# Exploring a minibinder's interface with a nucleoside-triphosphatase

The target was a nucleoside-triphosphatase from Caproiciproducens.

Target sequence: MITMITGDINCGKTTAFIEIYKKNRRGDGFALPKFFISGKPAGQNIMRLSTAEQKIFSFTDGFEYKRQSVSFRYKNYHFTETGLTFAYEIADEIMKKNINPVYIDEIGPVEIMKKGFYPVILSMLDLKRDLFLVVRSSCYNDVVNLFQITPDHIIAL

Starting minibinder: MKLTKMEKAMLKLLRKLLERLESKVDSGDPKEAKRAARVFEVNLEDFIEALRKQIEEEIRRARQ

Predicted starting complex, target first:
Amino acid sequence: MITMITGDINCGKTTAFIEIYKKNRRGDGFALPKFFISGKPAGQNIMRLSTAEQKIFSFTDGFEYKRQSVSFRYKNYHFTETGLTFAYEIADEIMKKNINPVYIDEIGPVEIMKKGFYPVILSMLDLKRDLFLVVRSSCYNDVVNLFQITPDHIIAL
Amino acid sequence: MKLTKMEKAMLKLLRKLLERLESKVDSGDPKEAKRAARVFEVNLEDFIEALRKQIEEEIRRARQ
């Protein structure tokens, strides 16, 4: 079973996603809560849902929030090795412990370019797990085509 | 020179995906084997790219 939570940027997708996890009380995965500096978007953390542990995942140009090793860039954002490492560690635990459902926030332009969470998402789809996926509305058709999936449920925000 | 934390995490996942690929080939379901092979290939390419970038950076530092 695949459930997609869709919406535009800043429509509260991550908040809705976390509330769904809390209501279900099962499974694991990660969310990408945003952080702001001086009222301006500065980046995202990656948060493991089962533990609430967070790592810096992305930050914008002009902010050196903390010294971070950068894995790749997309537009004005730098994506950290620390954040990607955490995602891979979570995926490993999901496979090791047969965790279900699996929660992934977010699939967007980065994943469409086969970066970010693309390898992790493919791995979870191959395991045929129940999935809760946050998908940016503008990317919906591309995501469906790229991963060759049809959601069983859509929660449009 | 040694593997980064990210590369170690990628490699750990890659080992599980390889075992899964072997299992799917042995099961005799070609569609499942094809999918498992694609998933392994994508993850392997991701790991190799990370490793190549690390090696190139190390070589560049050694020239400075």
């Amino acid at each position: 079973m695949i459930t997609m939570i869709t919406g535009d940027i800043n429509c509260g997708k991550t908040t809705a996603f976390i509330e769904i996890y809390k209501k279900n009380r099962r499974g694991d995965g990660f969310a990408l809560p945003k952080f702001f500096i001086s009222g301006k978007p500065a980046g995202q953390n990656i948060m493991r849902l089962s533990t609430a542990e967070q790592k810096i995942f992305s930050f914008t140009d002009g902010f050196e929030y903390k010294r971070q090793s950068v894995s790749f860039r997309y537009k004005n954002y730098h994506f950290t090795e620390t954040g990607l490492t955490f995602a891979y560690e979570i995926a490993d635990e999901i496979m090791k412990k047969n965790i279900n459902p699996v929660y992934i926030d977010e699939i967007g332009p980065v994943e469409i370019m086969k970066k970010g969470f693309y390898p992790v998402i493919l791995s979870m789809l191959d395991l045929k797990r129940d999935l809760f996926l946050v998908v940016r509305s503008s990317c919906y058709n591309d995501v469906v085509n790229l991963f060759q999936i049809t959601p069983d449920h859509i929660i449009a925000l | 020179m040694k593997l980064t934390k990210m590369e170690k995490a990628m490699l750990k996942l890659l080992r599980k995906l390889l075992e899964r690929l072997e299992s799917k080939v042995d099961s005799g379901d070609p569609k499942e084997a094809k999918r498992a092979a694609r998933v392994f290939e994508v993850n392997l390419e991701d790991f190799i790219e990370a490793l190549r970038k690390q090696i190139e950076e190390e070589i560049r530092r050694a020239r400075q």

All structures and outcomes here are a model's predictions rather than measurements, and real binding may differ.

## The two ends of helix 1

The first design made the substitution R20->W, late in the binder's helix 1, and was a much poorer predicted binder than the start. The arginine had formed a salt bridge with the target's D126, hydrogen-bonded to its backbone and rested against L127. With tryptophan, the binder could not be placed reliably. A bulky, rigid ring was probably a poor stand-in for a flexible polar side chain.

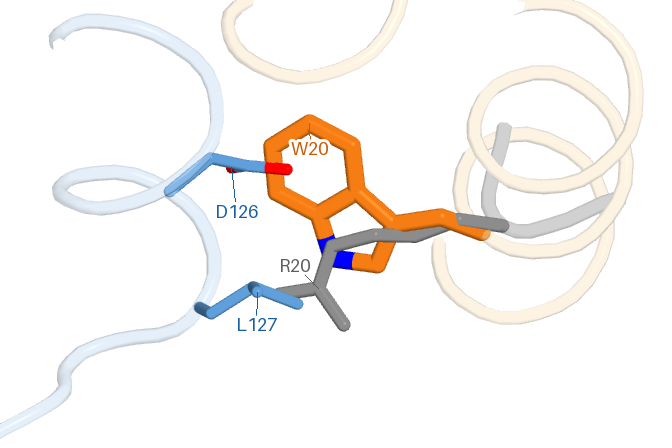
R20->W laid onto the earlier pose, with the old side chain in gray, the new one in orange and the target's D126 and L127 in blue. These views use one predicted model apiece and draw its polar contacts as dashes; a bond that most other predictions lack is treated as absent in the text.

At the same position, R20->N gave a poorer predicted binder than the start. Asparagine hydrogen-bonded to the target's D126 and still touched L127, but it lost the salt bridge and the bond to the backbone. Farther along the helix, the binder's K12 lost its salt bridge with the target's D92. These losses may have outweighed the new packing that appeared elsewhere.

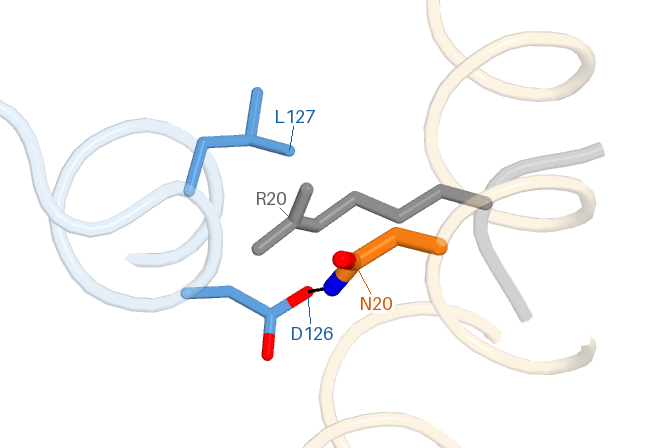
R20->N beside the target's D126 and L127.

M6->F, near the beginning of helix 1, also made a poorer predicted binder. Methionine had lain against the target's E81 and L84, with a backbone hydrogen bond to T85. Phenylalanine touched all of these and Y88 too, but the hydrogen bond disappeared, as did the contact between the binder's L17 and the target's M95. The ring may have gained local contact at the cost of how the whole helix sat.

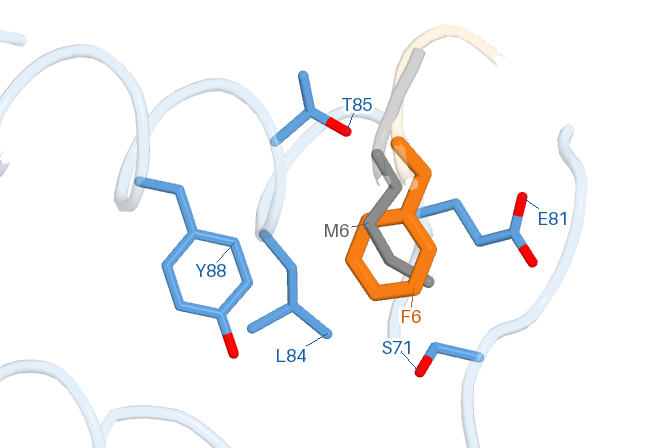
M6->F among the target's E81, L84, T85 and Y88.

Combining M6->L with R20->N produced a poorer predicted binder than the start. Leucine kept the backbone hydrogen bond to the target's T85 and reached Y88, while asparagine again gave up the salt bridge with D126. The binder's K12 and K16 also lost their salt bridges with the target's D92. Since R20->N had been unfavorable alone, the leucine was not necessarily at fault.

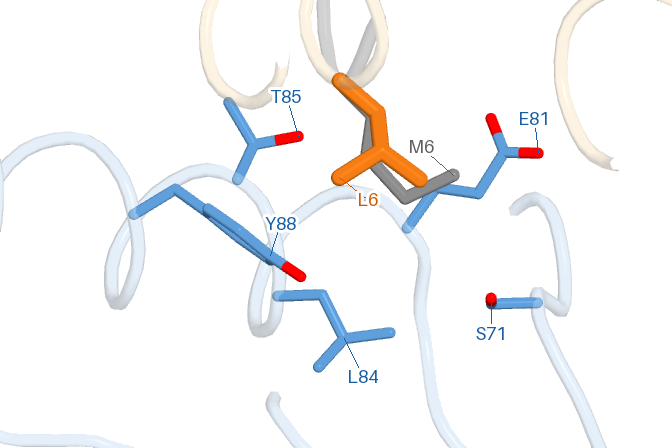
M6->L near the target's L84, T85 and Y88.

## Helix 2 and the patch around the target's K128

The design with E32->W and V42->L, both in helix 2, was a far poorer predicted binder. The binder's E32 had made a salt bridge with the target's K128, despite lying near the like-charged D126, and V42 had nestled against the target's Y118, P119 and L122. No dependable arrangement of the complex emerged. Either the lost charge or the added bulk could have been responsible.

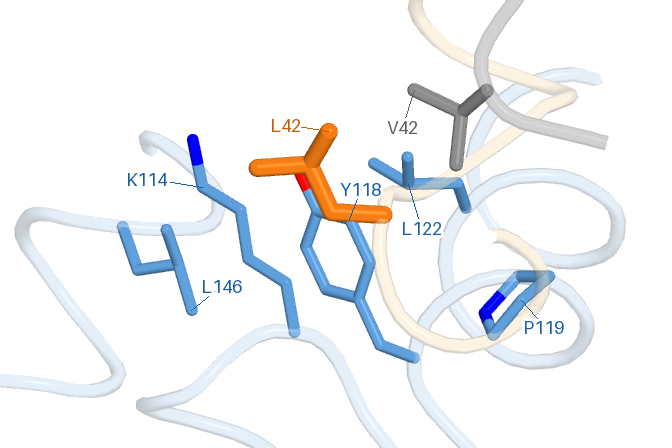
V42->L laid onto the earlier pose, near the target's Y118, P119 and L122.

Pairing E32->Y with R38->K likewise gave a much poorer predicted binder. Tyrosine removed the charge that had paired with the target's K128. Lysine kept a positive charge where the binder's R38 had sat close to the target's K114, so any repulsion there probably remained. The binder's placement was too uncertain to reveal new contacts.

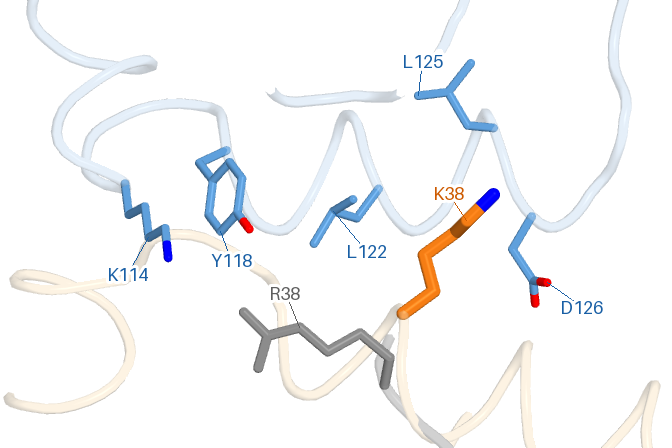
R38->K overlaid on the earlier pose, with the target's K114, Y118 and L122.

On its own, E32->L made a far poorer predicted binder, again without a trustworthy pose. Leucine is close to glutamate in size but cannot form a salt bridge. This suggested that the attraction to the target's K128 was worth more than relief from the nearby negative charge of D126.

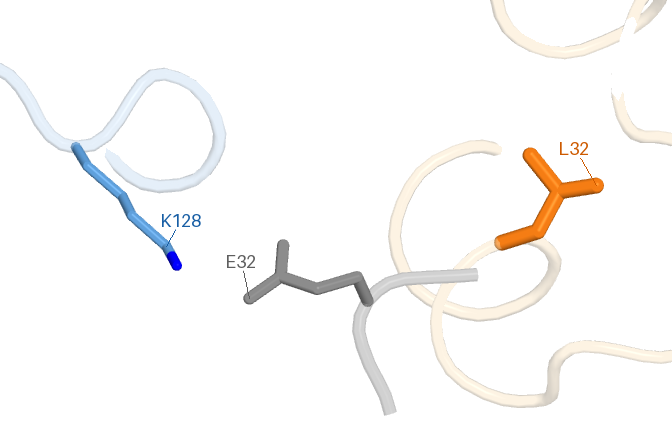
E32->L laid onto the earlier pose beside the target's K128.

With E32->M and V39->L together, the design was a much poorer predicted binder, and the start remained the best design so far. The binder's V39 had fitted against the target's L122, S123 and D126. The new complex could not be modelled with confidence, and because the glutamate was gone as well, the leucine's own effect was unclear.

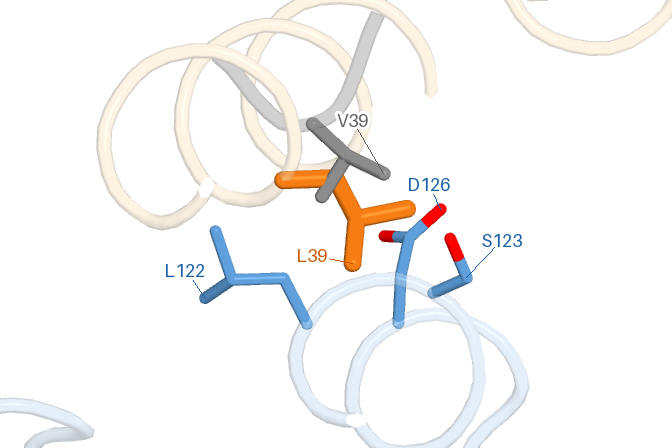
V39->L overlaid on the earlier pose, with the target's L122, S123 and D126.

## The middle of helix 1

L13->I, at the center of helix 1, yielded a better predicted binder. Leucine had touched the target's Y88, A91 and M95, whereas isoleucine touched Y88, D92 and M95. The binder's M6 and A9 now met the target's Y88, and M6 also settled against T85. Moving the side chain's branch closer to the backbone may have seated the helix more snugly, enough to offset a lost salt bridge at the binder's K12 and a lost hydrogen bond at its N43. This became the best design so far, and I13 was carried forward.

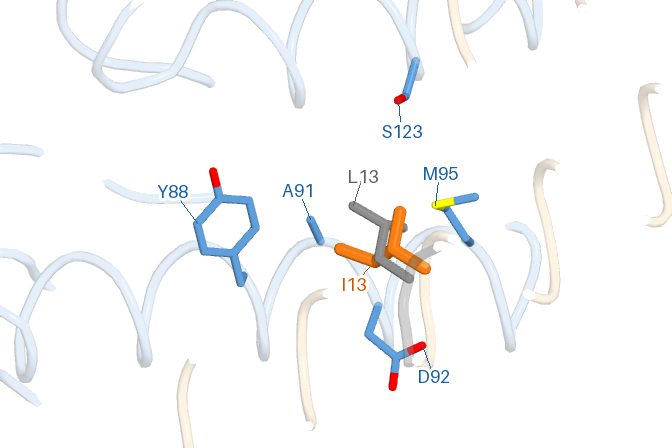
L13->I among the target's Y88, A91, D92 and M95.

Adding A9->K in helix 1 and R38->V in helix 2 gave a poorer predicted binder than the best design so far. Lysine kept alanine's contact with the target's Y88 and reached E89, though without a salt bridge. Valine removed the like charge near the target's K114 but made no lasting contact. Both changes looked harmless, and the contacts did not explain the decline.

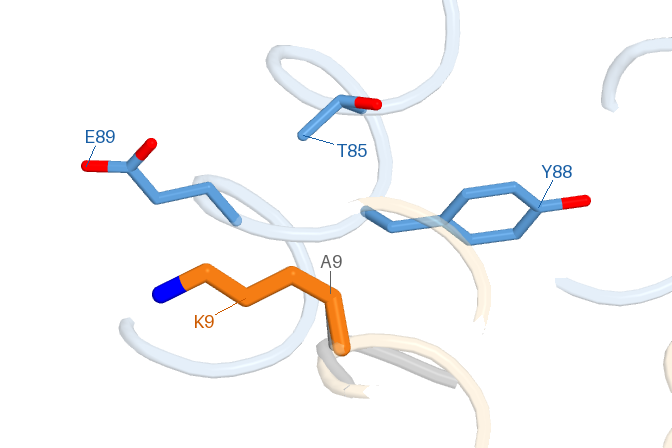
A9->K near the target's T85, Y88 and E89.

The design carrying L17->F and R20->Q, about a turn apart on helix 1, was about as good a predicted binder as the best so far. Where leucine had touched the target's M95, phenylalanine also reached S123, D126 and L127. Glutamine lost arginine's bonds to the target's D126 and only grazed L127. Broader packing may have compensated for the lost polar contacts. Neither substitution was kept.

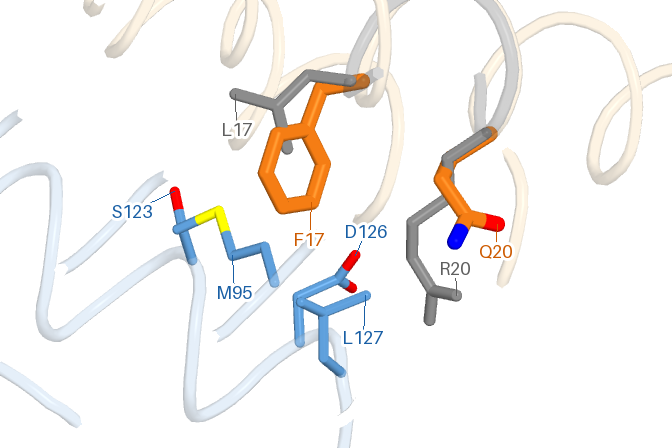
L17->F and R20->Q with the target's M95, S123, D126 and L127.

## Along the face of helix 2

A36->M, early in helix 2, resulted in a far poorer predicted binder. Alanine had only brushed the target's D126, while methionine lay against it. The binder's K24 gained a salt bridge with that aspartate, but its V39 lost contact with the target's S123 and D126. The longer side chain may have acted as a wedge, lifting the next turn of the helix away.

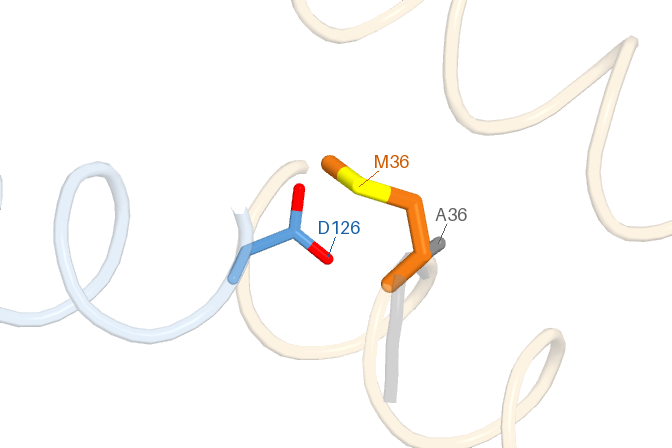
A36->M beside the target's D126.

Farther along helix 2, D46->A made a better predicted binder. Aspartate had hydrogen-bonded to the target's Y88 and leaned on P119, and alanine made only glancing contact with either. However, the binder's N43 regained its hydrogen bond to the backbone of the target's P119, and I13 reached the target's A91. Holding a charged group against a largely nonpolar patch may have cost more than its hydrogen bond returned. A46 joined I13 in the best design so far.

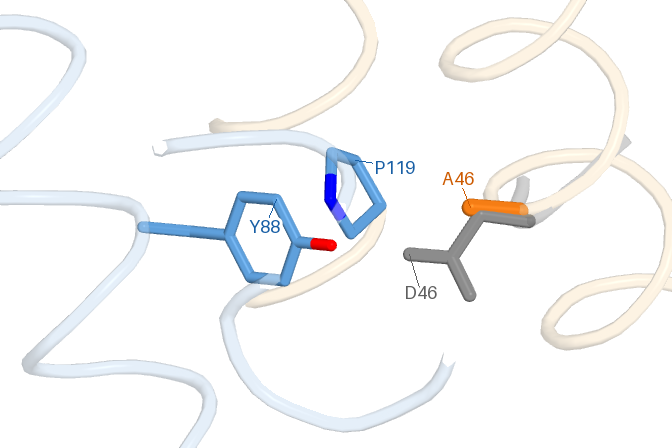
D46->A next to the target's Y88 and P119.

A turn later, A50->V left the design neither a better nor a poorer predicted binder. Neither side chain made steady contact with the target, so the extra nonpolar surface apparently had nothing to meet. The alanine stayed.

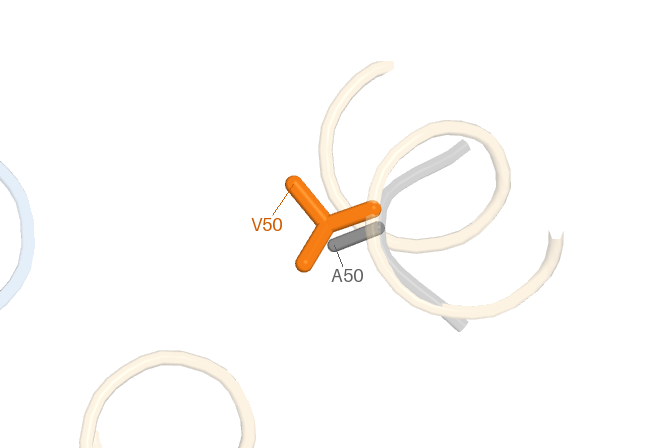
A50->V, with no target residue close enough to be drawn.

E32->P with V42->N gave a poorer predicted binder than the best design so far. Proline lost the salt bridge with the target's K128 and found no other stable contact. Asparagine still touched the target's Y118 and L122 but no longer P119, and it put a polar amide on a mostly nonpolar surface. Either change could have accounted for the result.

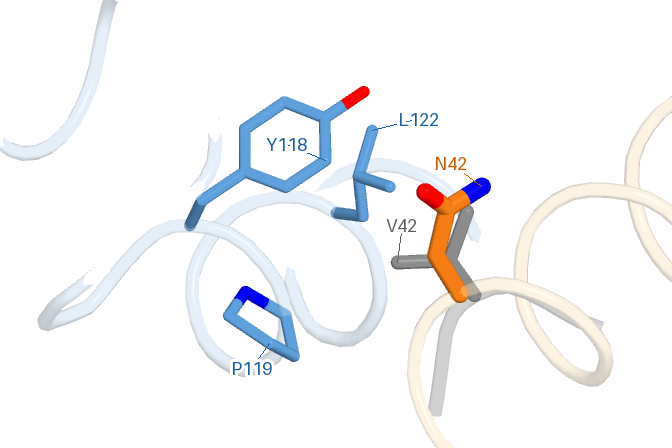
V42->N with the target's Y118, P119 and L122.

V39->I, in the middle of helix 2, produced a much poorer predicted binder. Isoleucine kept valine's contacts with the target's L122 and D126 but lost S123. That small change hardly explained so large a drop, though the site may have been too tight for even one extra carbon.

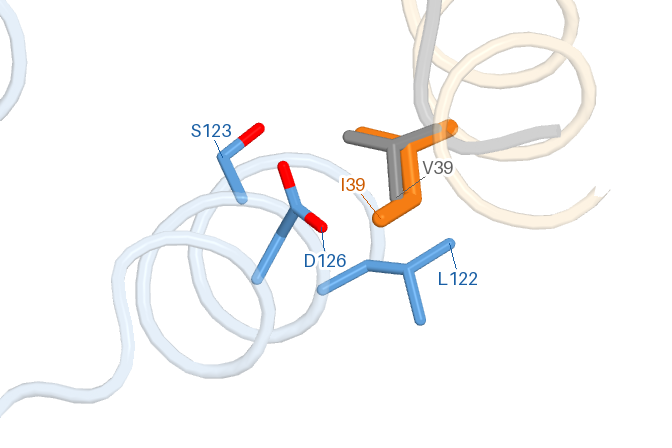
V39->I among the target's L122, S123 and D126.

## Helix 1 and the target's acidic residues

With K5->R and R20->H, at opposite ends of helix 1, the design was a better predicted binder than the best so far. Lysine had only skimmed the target's T85 and E89, whereas arginine formed a salt bridge with E89. Histidine gave up the salt bridge with the target's D126 but hydrogen-bonded to both its side chain and its backbone, and stayed against L127. Asparagine and glutamine had lacked that backbone bond.

Elsewhere, the binder's L17 gained contact with the target's S123, and K16 lost its salt bridge with the target's D92. The improvement could have come from either substitution or from both, and both were kept.

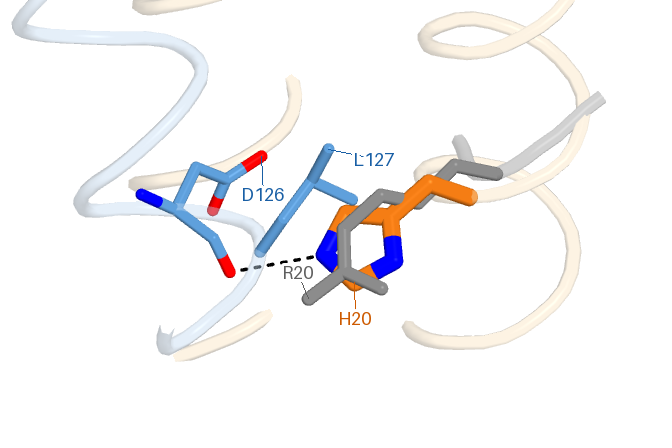
R20->H beside the target's D126 and L127.

## The whole interface

That last design was the best overall, carrying K5->R, L13->I, R20->H and D46->A. It was a far better predicted binder than the start, and its interface was modelled with confidence.

Final sequence: MKLTRMEKAMLKILRKLLEHLESKVDSGDPKEAKRAARVFEVNLEAFIEALRKQIEEEIRRARQ

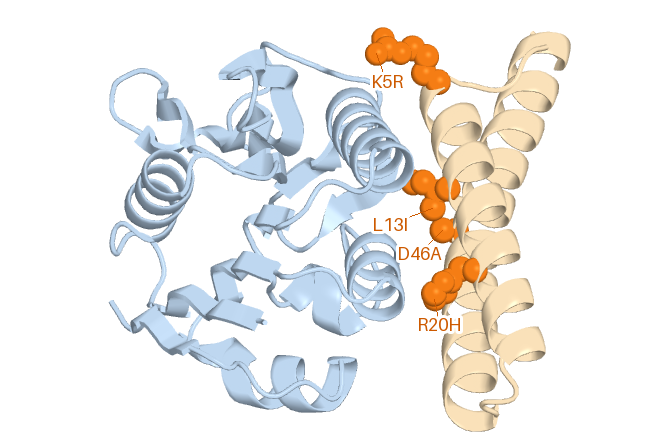
The final complex, with the target in pale blue, the binder in pale orange and the side chains that differ from the start as orange spheres.

The predictions favored a nonpolar stripe on helix 1, made of the binder's M6, A9, M10, I13 and L17, lying across the target's L84, Y88, A91 and M95. Isoleucine was preferred to leucine at position 13, and flexible methionine to phenylalanine at position 6. Polar residues flanked the stripe in the best design, with arginine at position 5 facing the target's E89 and histidine at position 20 bonding to the target's D126, backbone included. Tryptophan and asparagine were disfavored at position 20.

On helix 2, the predictions favored compact valines at binder positions 39 and 42, against the target's surface from Y118 to D126, with N43 supplying hydrogen bonds to the target's P119 and S123. They also favored glutamate at position 32, opposite the target's K128, and small alanines at positions 36 and 46. The changes to avoid were removing the negative charge at position 32, adding bulk at 36 or 39, and returning an aspartate to 46.